Interviewer: The target is cellobiose phosphorylase from Acidithiobacillus.

Target sequence: MTPAHVAGYLLATSFSALSTPAEAAADLNASSPGVQAARAQLESIAAQMRPYFESGAVGWTANGLVAIHDASAVPLQARAGLSGLVSSNNSALQNLYQQIANANGHPDWEGQIQQTFAQTWISKAPAGYWYQNASGQWQKK

Starting minibinder: SEIEEIEEMLEKTRRMLYELEDSRMFILIDIQIAKIMMGSGSKEIKEKLADLYASLERTEYRMRVVEGVIRYLEEELAKAKQ

Backbone model:
């Protein structure tokens, strides 16, 4: 067997029994069109952000948003768009937090919900990602 | 060629990892939504939360497998280029 065939076999066997997270997600979001729309907006951006998280160009802030950590980790040609992409991602995140608050009948909870997500993003960030601690200092996972 | 086959599979496998990472992010979002909604004490929300944690565990397992396959392919590519 070639290395490519070995890889294909290992991947196929690991994915054979699939329960989809999309079904559970759809159930939770079905009664809240605003949350569903906010998730979709964030999903359209998330794939674009991932390489910048992985390179350390961006990281999670202490308040549940994203910031540029190290622009030099980005090829010069891509740096011009990074600031705009970060701004779009933060708008999508803030909209998500607000829509969750609205869906609970408590628009005033946006800040508390944002803090909960901040803790989650930092706690669950993969090894090698950057984040801000409570003092605003950058640290690596 | 063998090198080209390994490079193609490596690219595909890296895309799979990216898709799993996106899925994990949205499972985490949905877990937080469910936790906030559990203020009602609903049995249905507690059951959905359990399903979400199971999905998270499965996704994280698959990410570990995919990461291992990536490392394997990187090693085989290096050997093929010697």
């Amino acid at each position: 067997m070639t290395p490519a065939h070995v890889a294909g076999y290992l991947l196929a066997t690991s994915f054979s029994a699939l329960s989809t997270p999309a079904e559970a997600a759809a159930d939770l979001n079905a009664s809240s069109p605003g949350v569903q729309a906010a998730r979709a907006q964030l999903e359209s951006i998330a794939a674009q952000m991932r390489p910048y998280f992985e390179s350390g160009a961006v990281g999670w802030t202490a308040n549940g948003l994203v910031a540029i950590h190290d622009a030099s980790a980005v090829p010069l040609q891509a740096r011009a768009g990074l600031s705009g992409l970060v701004s779009s991602n933060n708008s999508a995140l803030q909209n998500l937090y607000q829509q969750i608050a609205n869906a609970n009948g408590h628009p005033d909870w946006e800040g508390q919900i944002q803090q909960t997500f901040a803790q989650t993003w930092i706690s669950k960030a993969p090894a090698g990602y950057w984040y801000q601690n409570a003092s605003g200092q950058w640290q690596k996972k | 060629s063998e090198i080209e086959e390994i490079e193609e599979m490596l690219e595909k496998t890296r895309r799979m990892l990216y898709e799993l990472e996106d899925s994990r992010m949205f499972i985490l979002i949905d877990i937080q939504i469910a936790k906030i909604m559990m203020g009602s004490g609903s049995k249905e929300i507690k059951e959905k939360l359990a399903d979400l944690y199971a999905s998270l565990e499965r996704t994280e397992y698959r990410m570990r497998v995919v990461e291992g396959v990536i490392r394997y392919l990187e090693e085989e590519l290096a050997k093929a280029k010697q």

Designer: Every structure and binding outcome here is computed, and none is measured.

Interviewer: What happens with M25→Q and D51→N in the binder?

Designer: M25 rests against target L42 and W121, while D51 has no steady partner. Computed binding goes down sharply, so the starting design remains the reference. The mutant yields no reliable pose, leaving the cause unclear.

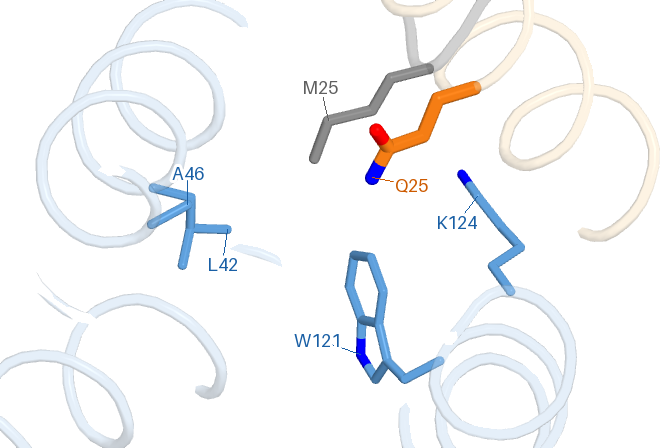
M25→Q near target L42 and W121, with the old side chain gray, the new one orange and target residues blue. Throughout, dashed lines are the polar contacts of just the one model drawn; the discussion ignores those that don't recur across predictions.

Interviewer: How about E21→Y, D22→I and K48→Q?

Designer: E21 and D22 form salt bridges with target R50, though E21 also lies near the target's negative E54. K48 pairs with target D27 and touches L28. Computed binding is about unchanged, and the reference stays. Y21 lies against R50, I22 meets target E43 and A46, and Q48 grazes D27. New packing may offset the lost salt bridges.

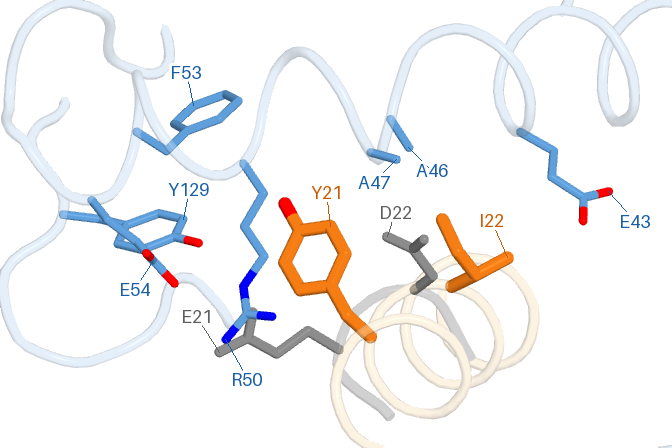
E21→Y and D22→I near target E43, A46, R50 and E54.

Interviewer: And K48→Q with M38→K?

Designer: M38 has no steady contact, while K48 bridges to target D27. Predicted stability holds level, and neither mutation is kept. K38 hydrogen-bonds through its backbone to target N104, perhaps compensating for Q48, which only brushes target L28.

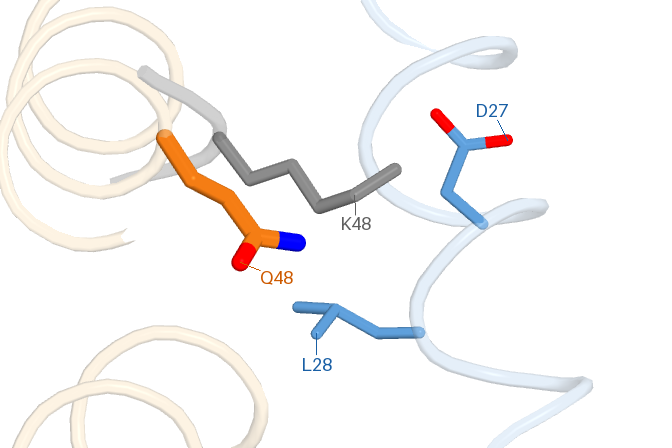
K48→Q beside target D27 and L28.

Interviewer: What do Q32→H, I36→F and R62→L do?

Designer: Q32 touches target F117 and hydrogen-bonds to T120, and I36 meets target I113. R62 contacts target F15 and the backbone of S14. The set is predicted to destabilize the complex and is dropped. The binder shifts, putting H32 on target I100, F36 on target R39, L96 and W121, and L62 on target F15 and L18. The larger rings may not fit the original arrangement.

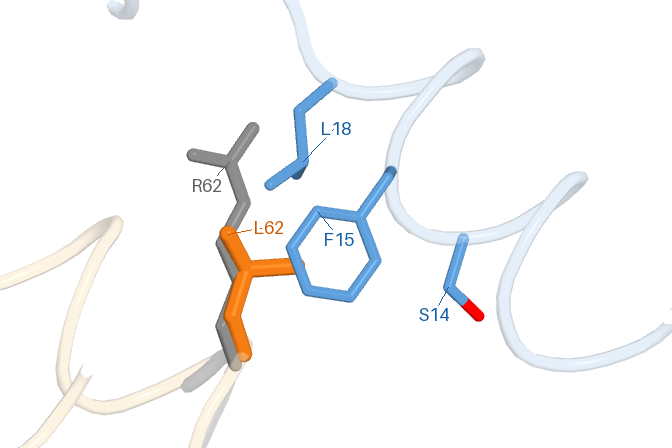
R62→L near target S14, F15 and L18, with the old binder laid onto the new pose.

Interviewer: What about I29→L and V66→G?

Designer: I29 sits among target R39, L96, F117 and W121, and V66 touches target F15. Computed binding hardly moves, so the reference stands. L29 retains F117 and W121, while G66 just reaches target L11. Keeping a hydrophobic side chain against those two rings may be enough.

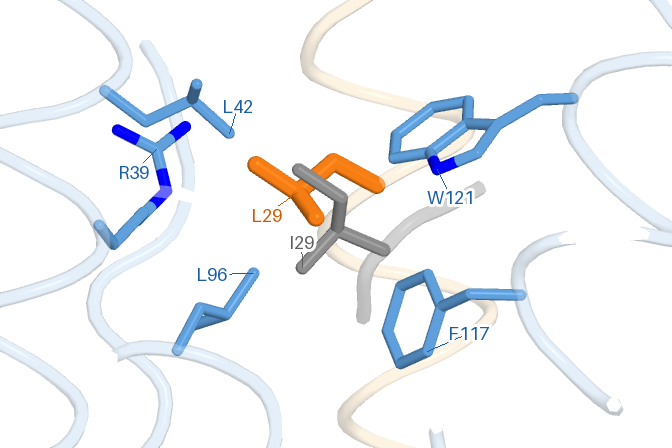
I29→L among target R39, L96, F117 and W121.

Interviewer: Suppose E21→Y comes with F26→L and M38→K?

Designer: E21 pairs with target R50 near E54, F26 covers target R39, L42 and E43, and M38 lacks a partner. Computed binding goes up, and this mutant becomes the reference. Y21 contacts target R50 and P126, L26 keeps R39 and E43, and K38 makes no lasting contact. Tyrosine may preserve packing while removing repulsion from E54, but its earlier combination is neutral, so it cannot take sole credit.

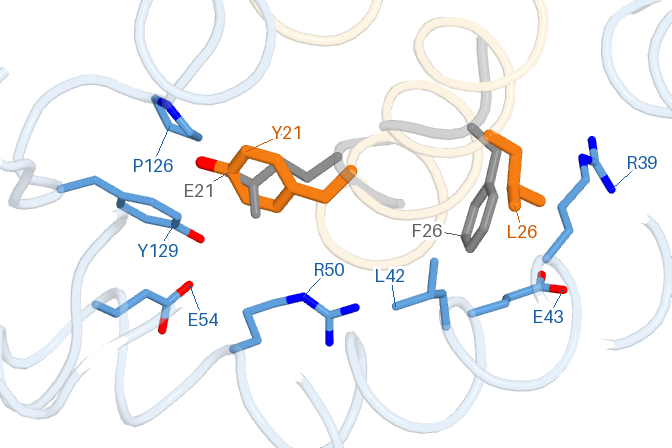
E21→Y and F26→L near target R39, E43, R50 and P126.

Interviewer: From there, what about M9→R and Y72→H?

Designer: M9 lies on target A4 and A7, and Y72 on target P3 and V6. Predicted stability is much the same, and neither is adopted. The pose shifts and both new residues lose steady contact, suggesting that these peripheral contacts contribute little.

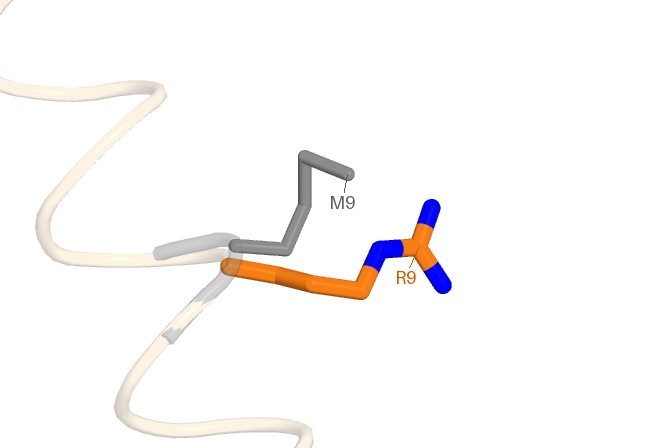
M9→R, with the old binder laid onto the new pose.

Interviewer: How do Y18→A and D22→I fare?

Designer: Both old residues engage target R50, Y18 by packing and D22 by a salt bridge. The pair is predicted to stabilize the complex greatly and joins the reference. A18 scarcely reaches R50, I22 settles on target A47, and binder Y21 gains target Y129. Trimming position 18 may make room for Y21 while isoleucine adds nonpolar contact, though their shares cannot be separated.

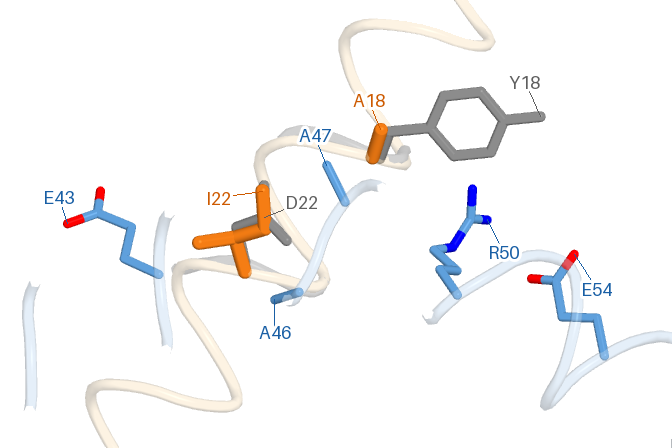
Y18→A and D22→I near target A46, A47 and R50.

Interviewer: What follows from A34→T and R62→M?

Designer: A34 grazes target L28, and R62 rests on target F15. Computed binding goes down steeply, so both are discarded. T34 has no steady partner, and M62 touches target S14, F15 and L18. The binder moves, taking Y21 and I22 away from their partners. Threonine's branched side chain may suit the helix poorly, but either mutation could be responsible.

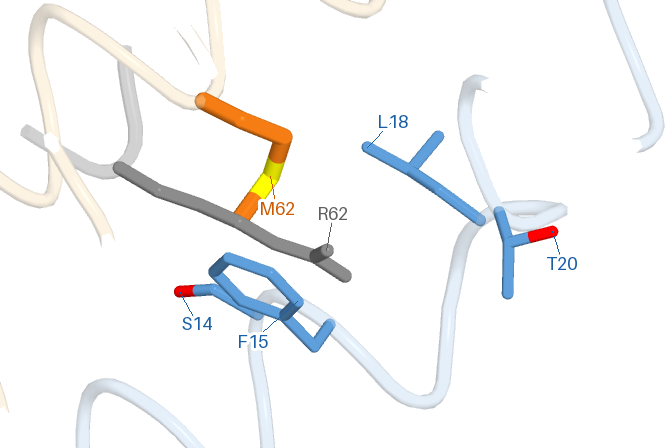
R62→M beside target S14, F15 and L18.

Interviewer: And A18→L, L28→Y and V69→Y?

Designer: A18 brushes target R50, binder L28 meets target K124, and V69 nestles among target A7, L10 and L11. These are predicted to destabilize the complex strongly, and the reference holds. In a shifted pose, L18 reaches target A47, Y28 adds target W121, and Y69 moves to target H5 and Y9. All three are larger, so crowding is plausible.

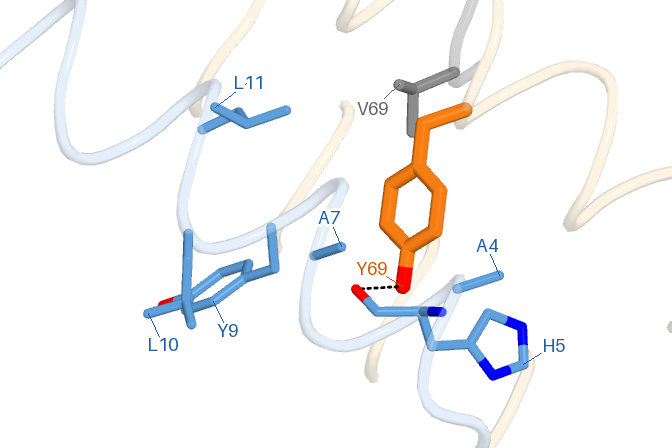
V69→Y near target H5, A7, Y9, L10 and L11.

Interviewer: What about D30→M with E76→M?

Designer: D30 forms a salt bridge with target R39, and E76 touches target P3. Computed binding goes far down, and neither is kept. M76 still touches P3, but M30 lies on target A25, L28 and N29 as the binder shifts. The lost charge pair probably helps position the first helix.

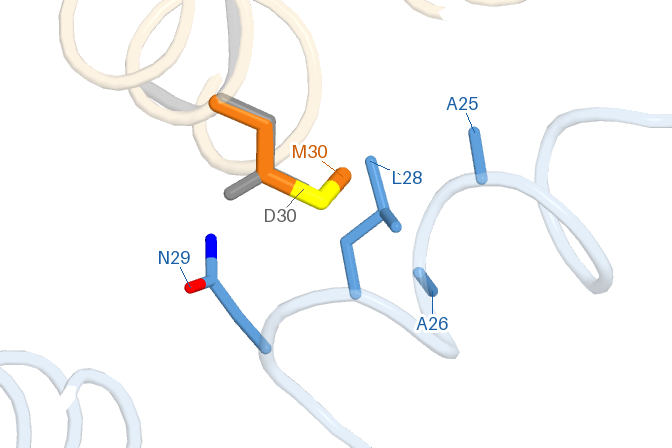
D30→M near target A25, L28 and N29, with the old binder laid onto the new pose.

Interviewer: How does the mutant with K48→H and L73→M compare?

Designer: K48 pairs with target D27 and touches L28, while L73 meets target A7. It is predicted to destabilize the complex markedly and is set aside. M73 keeps A7, but H48 loses steady contact. The missing salt bridge alone does not explain this, since both earlier K48→Q mutants are neutral.

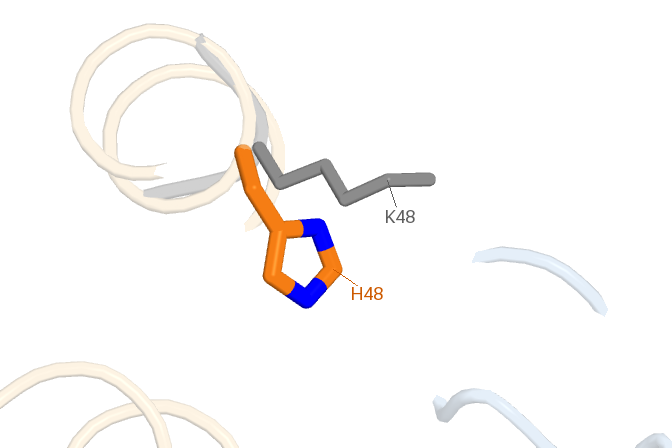
K48→H, with the old binder laid onto the new pose.

Interviewer: What if A18→Y and Y21→E restore those starting residues?

Designer: A18 lightly touches target R50, and Y21 lies against target R50 and Y129. Computed binding goes down sharply, leaving the reference in place. There is no dependable pose to inspect. Since I22 is still present, it appears insufficient without the small residue at 18, the tyrosine at 21, or both.

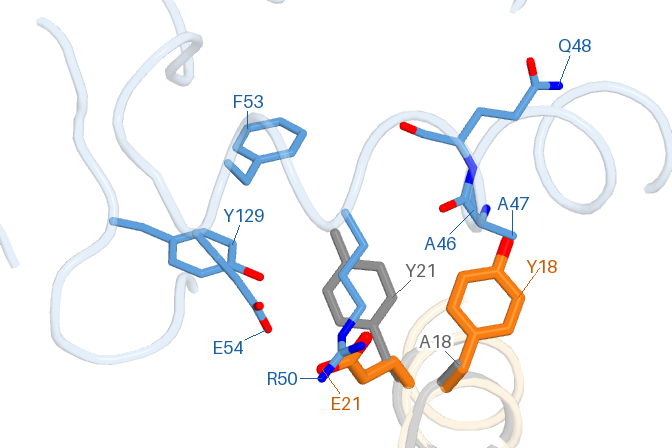
A18→Y and Y21→E near target R50, E54 and Y129, with the mutant laid onto the earlier design's pose.

Interviewer: What about pairing M25→Q with R62→L?

Designer: M25 contacts target L42, A46 and W121, and R62 contacts target F15. Computed binding stays level, and the reference is retained. Q25 skims target W60 and W121, while L62 spreads over target S14, F15 and L18. Binder I29 picks up L42, possibly compensating. The earlier drop with M25→Q therefore seems to depend on D51→N or the surrounding sequence.

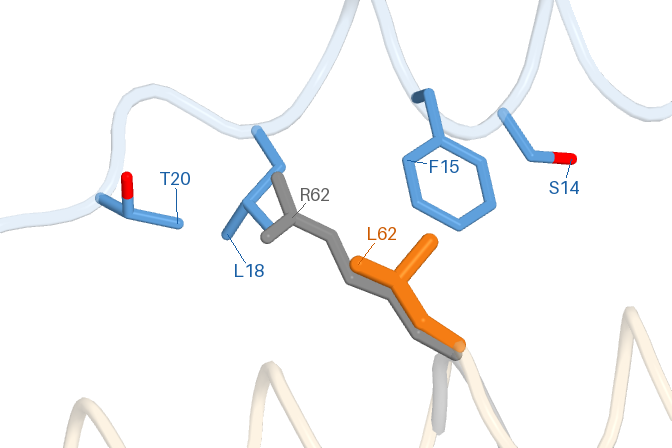
R62→L beside target S14, F15 and L18.

Interviewer: And L26→F with Q32→E?

Designer: L26 touches target R39 and E43, while Q32 meets target F117 and hydrogen-bonds to T120. The pair is predicted to destabilize the complex severely and is dropped. Both positions keep those contacts and E32 adds target T116, yet Y21 loses target Y129 and I22 loses target A47. Extra bulk at 26 or a partly buried charge at 32 may be costly.

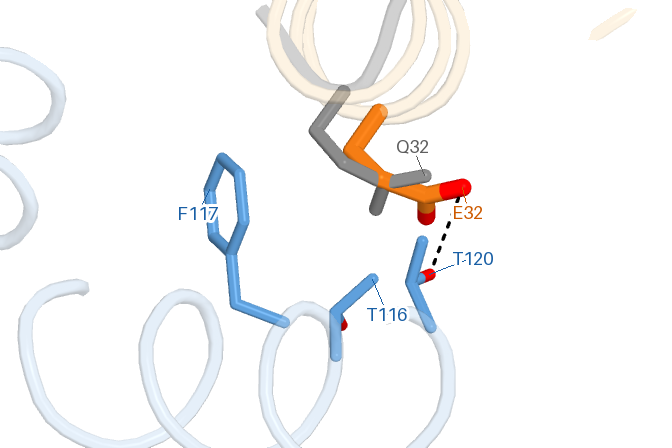
Q32→E near target T116, F117 and T120.

Interviewer: What do Q32→T and I36→L bring?

Designer: Q32 engages target F117 and T120, and I36 lies on target I100 and I113. Computed binding shows little change, so neither carries forward. T32 preserves the hydrogen bond to T120, and L36 meets target I113 and T116. Similar chemistry at both sites probably explains the tolerance.

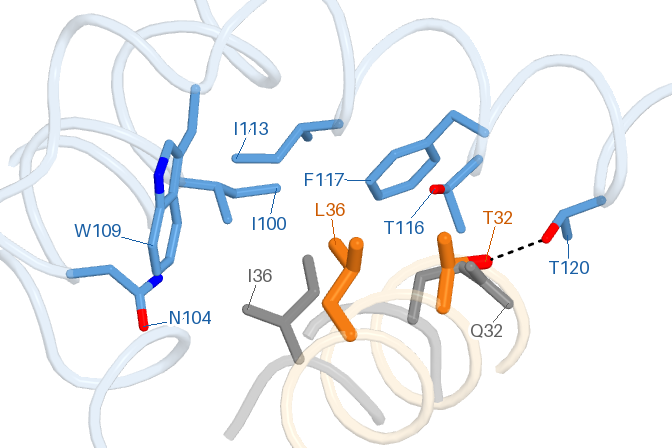
Q32→T and I36→L near target I113, T116, F117 and T120.

Interviewer: How about E5→R, I29→S and Q32→R?

Designer: E5 grazes target T2 and A4, I29 sits against target L96, F117 and W121, and Q32 bonds to target T120. Computed binding goes down a long way, and the reference stays. The pose shifts, with R5 brushing A4, S29 keeping only F117, and R32 meeting target T116. Losing both hydrophobic packing and the hydrogen bond is the likely cost.

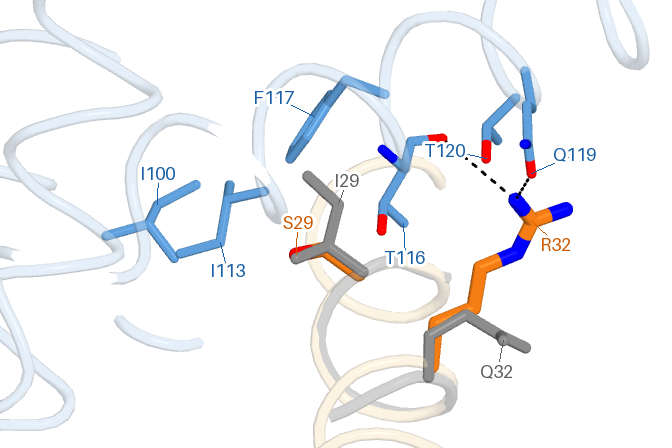
I29→S and Q32→R near target T116, F117 and T120, with the old binder laid onto the new pose.

Interviewer: Which design comes out best?

Designer: The one carrying Y18→A, E21→Y, D22→I, F26→L and M38→K. Its computed binding is far above the start's, and its interface is confidently predicted.

Final sequence: SEIEEIEEMLEKTRRMLAELYISRMLILIDIQIAKIMKGSGSKEIKEKLADLYASLERTEYRMRVVEGVIRYLEEELAKAKQ

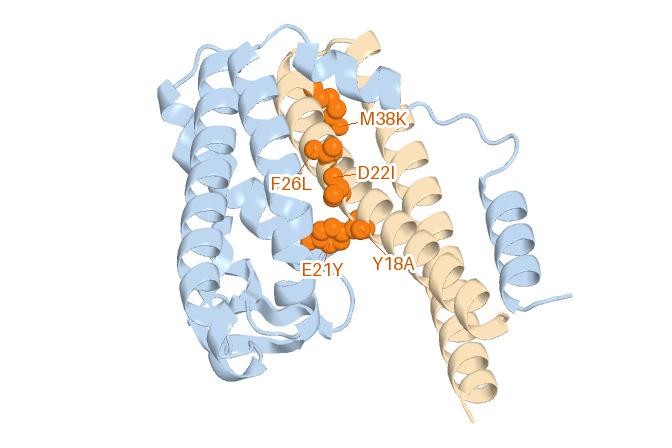
The final complex, with the target pale blue, the binder pale orange and side chains that differ from the start as orange spheres.

Interviewer: What does this target want from a binder?

Designer: The predictions favor a small residue at binder position 18, tyrosine at 21 and isoleucine at 22, together facing target A47, R50 and Y129. Further along that helix, they favor leucine at 26, an acid at 30 for target R39, aliphatic residues at 29 and 36 for the target's hydrophobic surface, and a neutral hydrogen-bonding residue at 32 for target T120. On the second helix, they support keeping lysine at 48 near target D27 and a compact hydrophobic residue at 69, while 62 can accept leucine against target F15.

They disfavor combinations that add bulk at 18, 28 and 69, put charge at 32, make 29 polar or remove the acid at 30. Because every mutant changes several residues, each single-position preference remains an inference.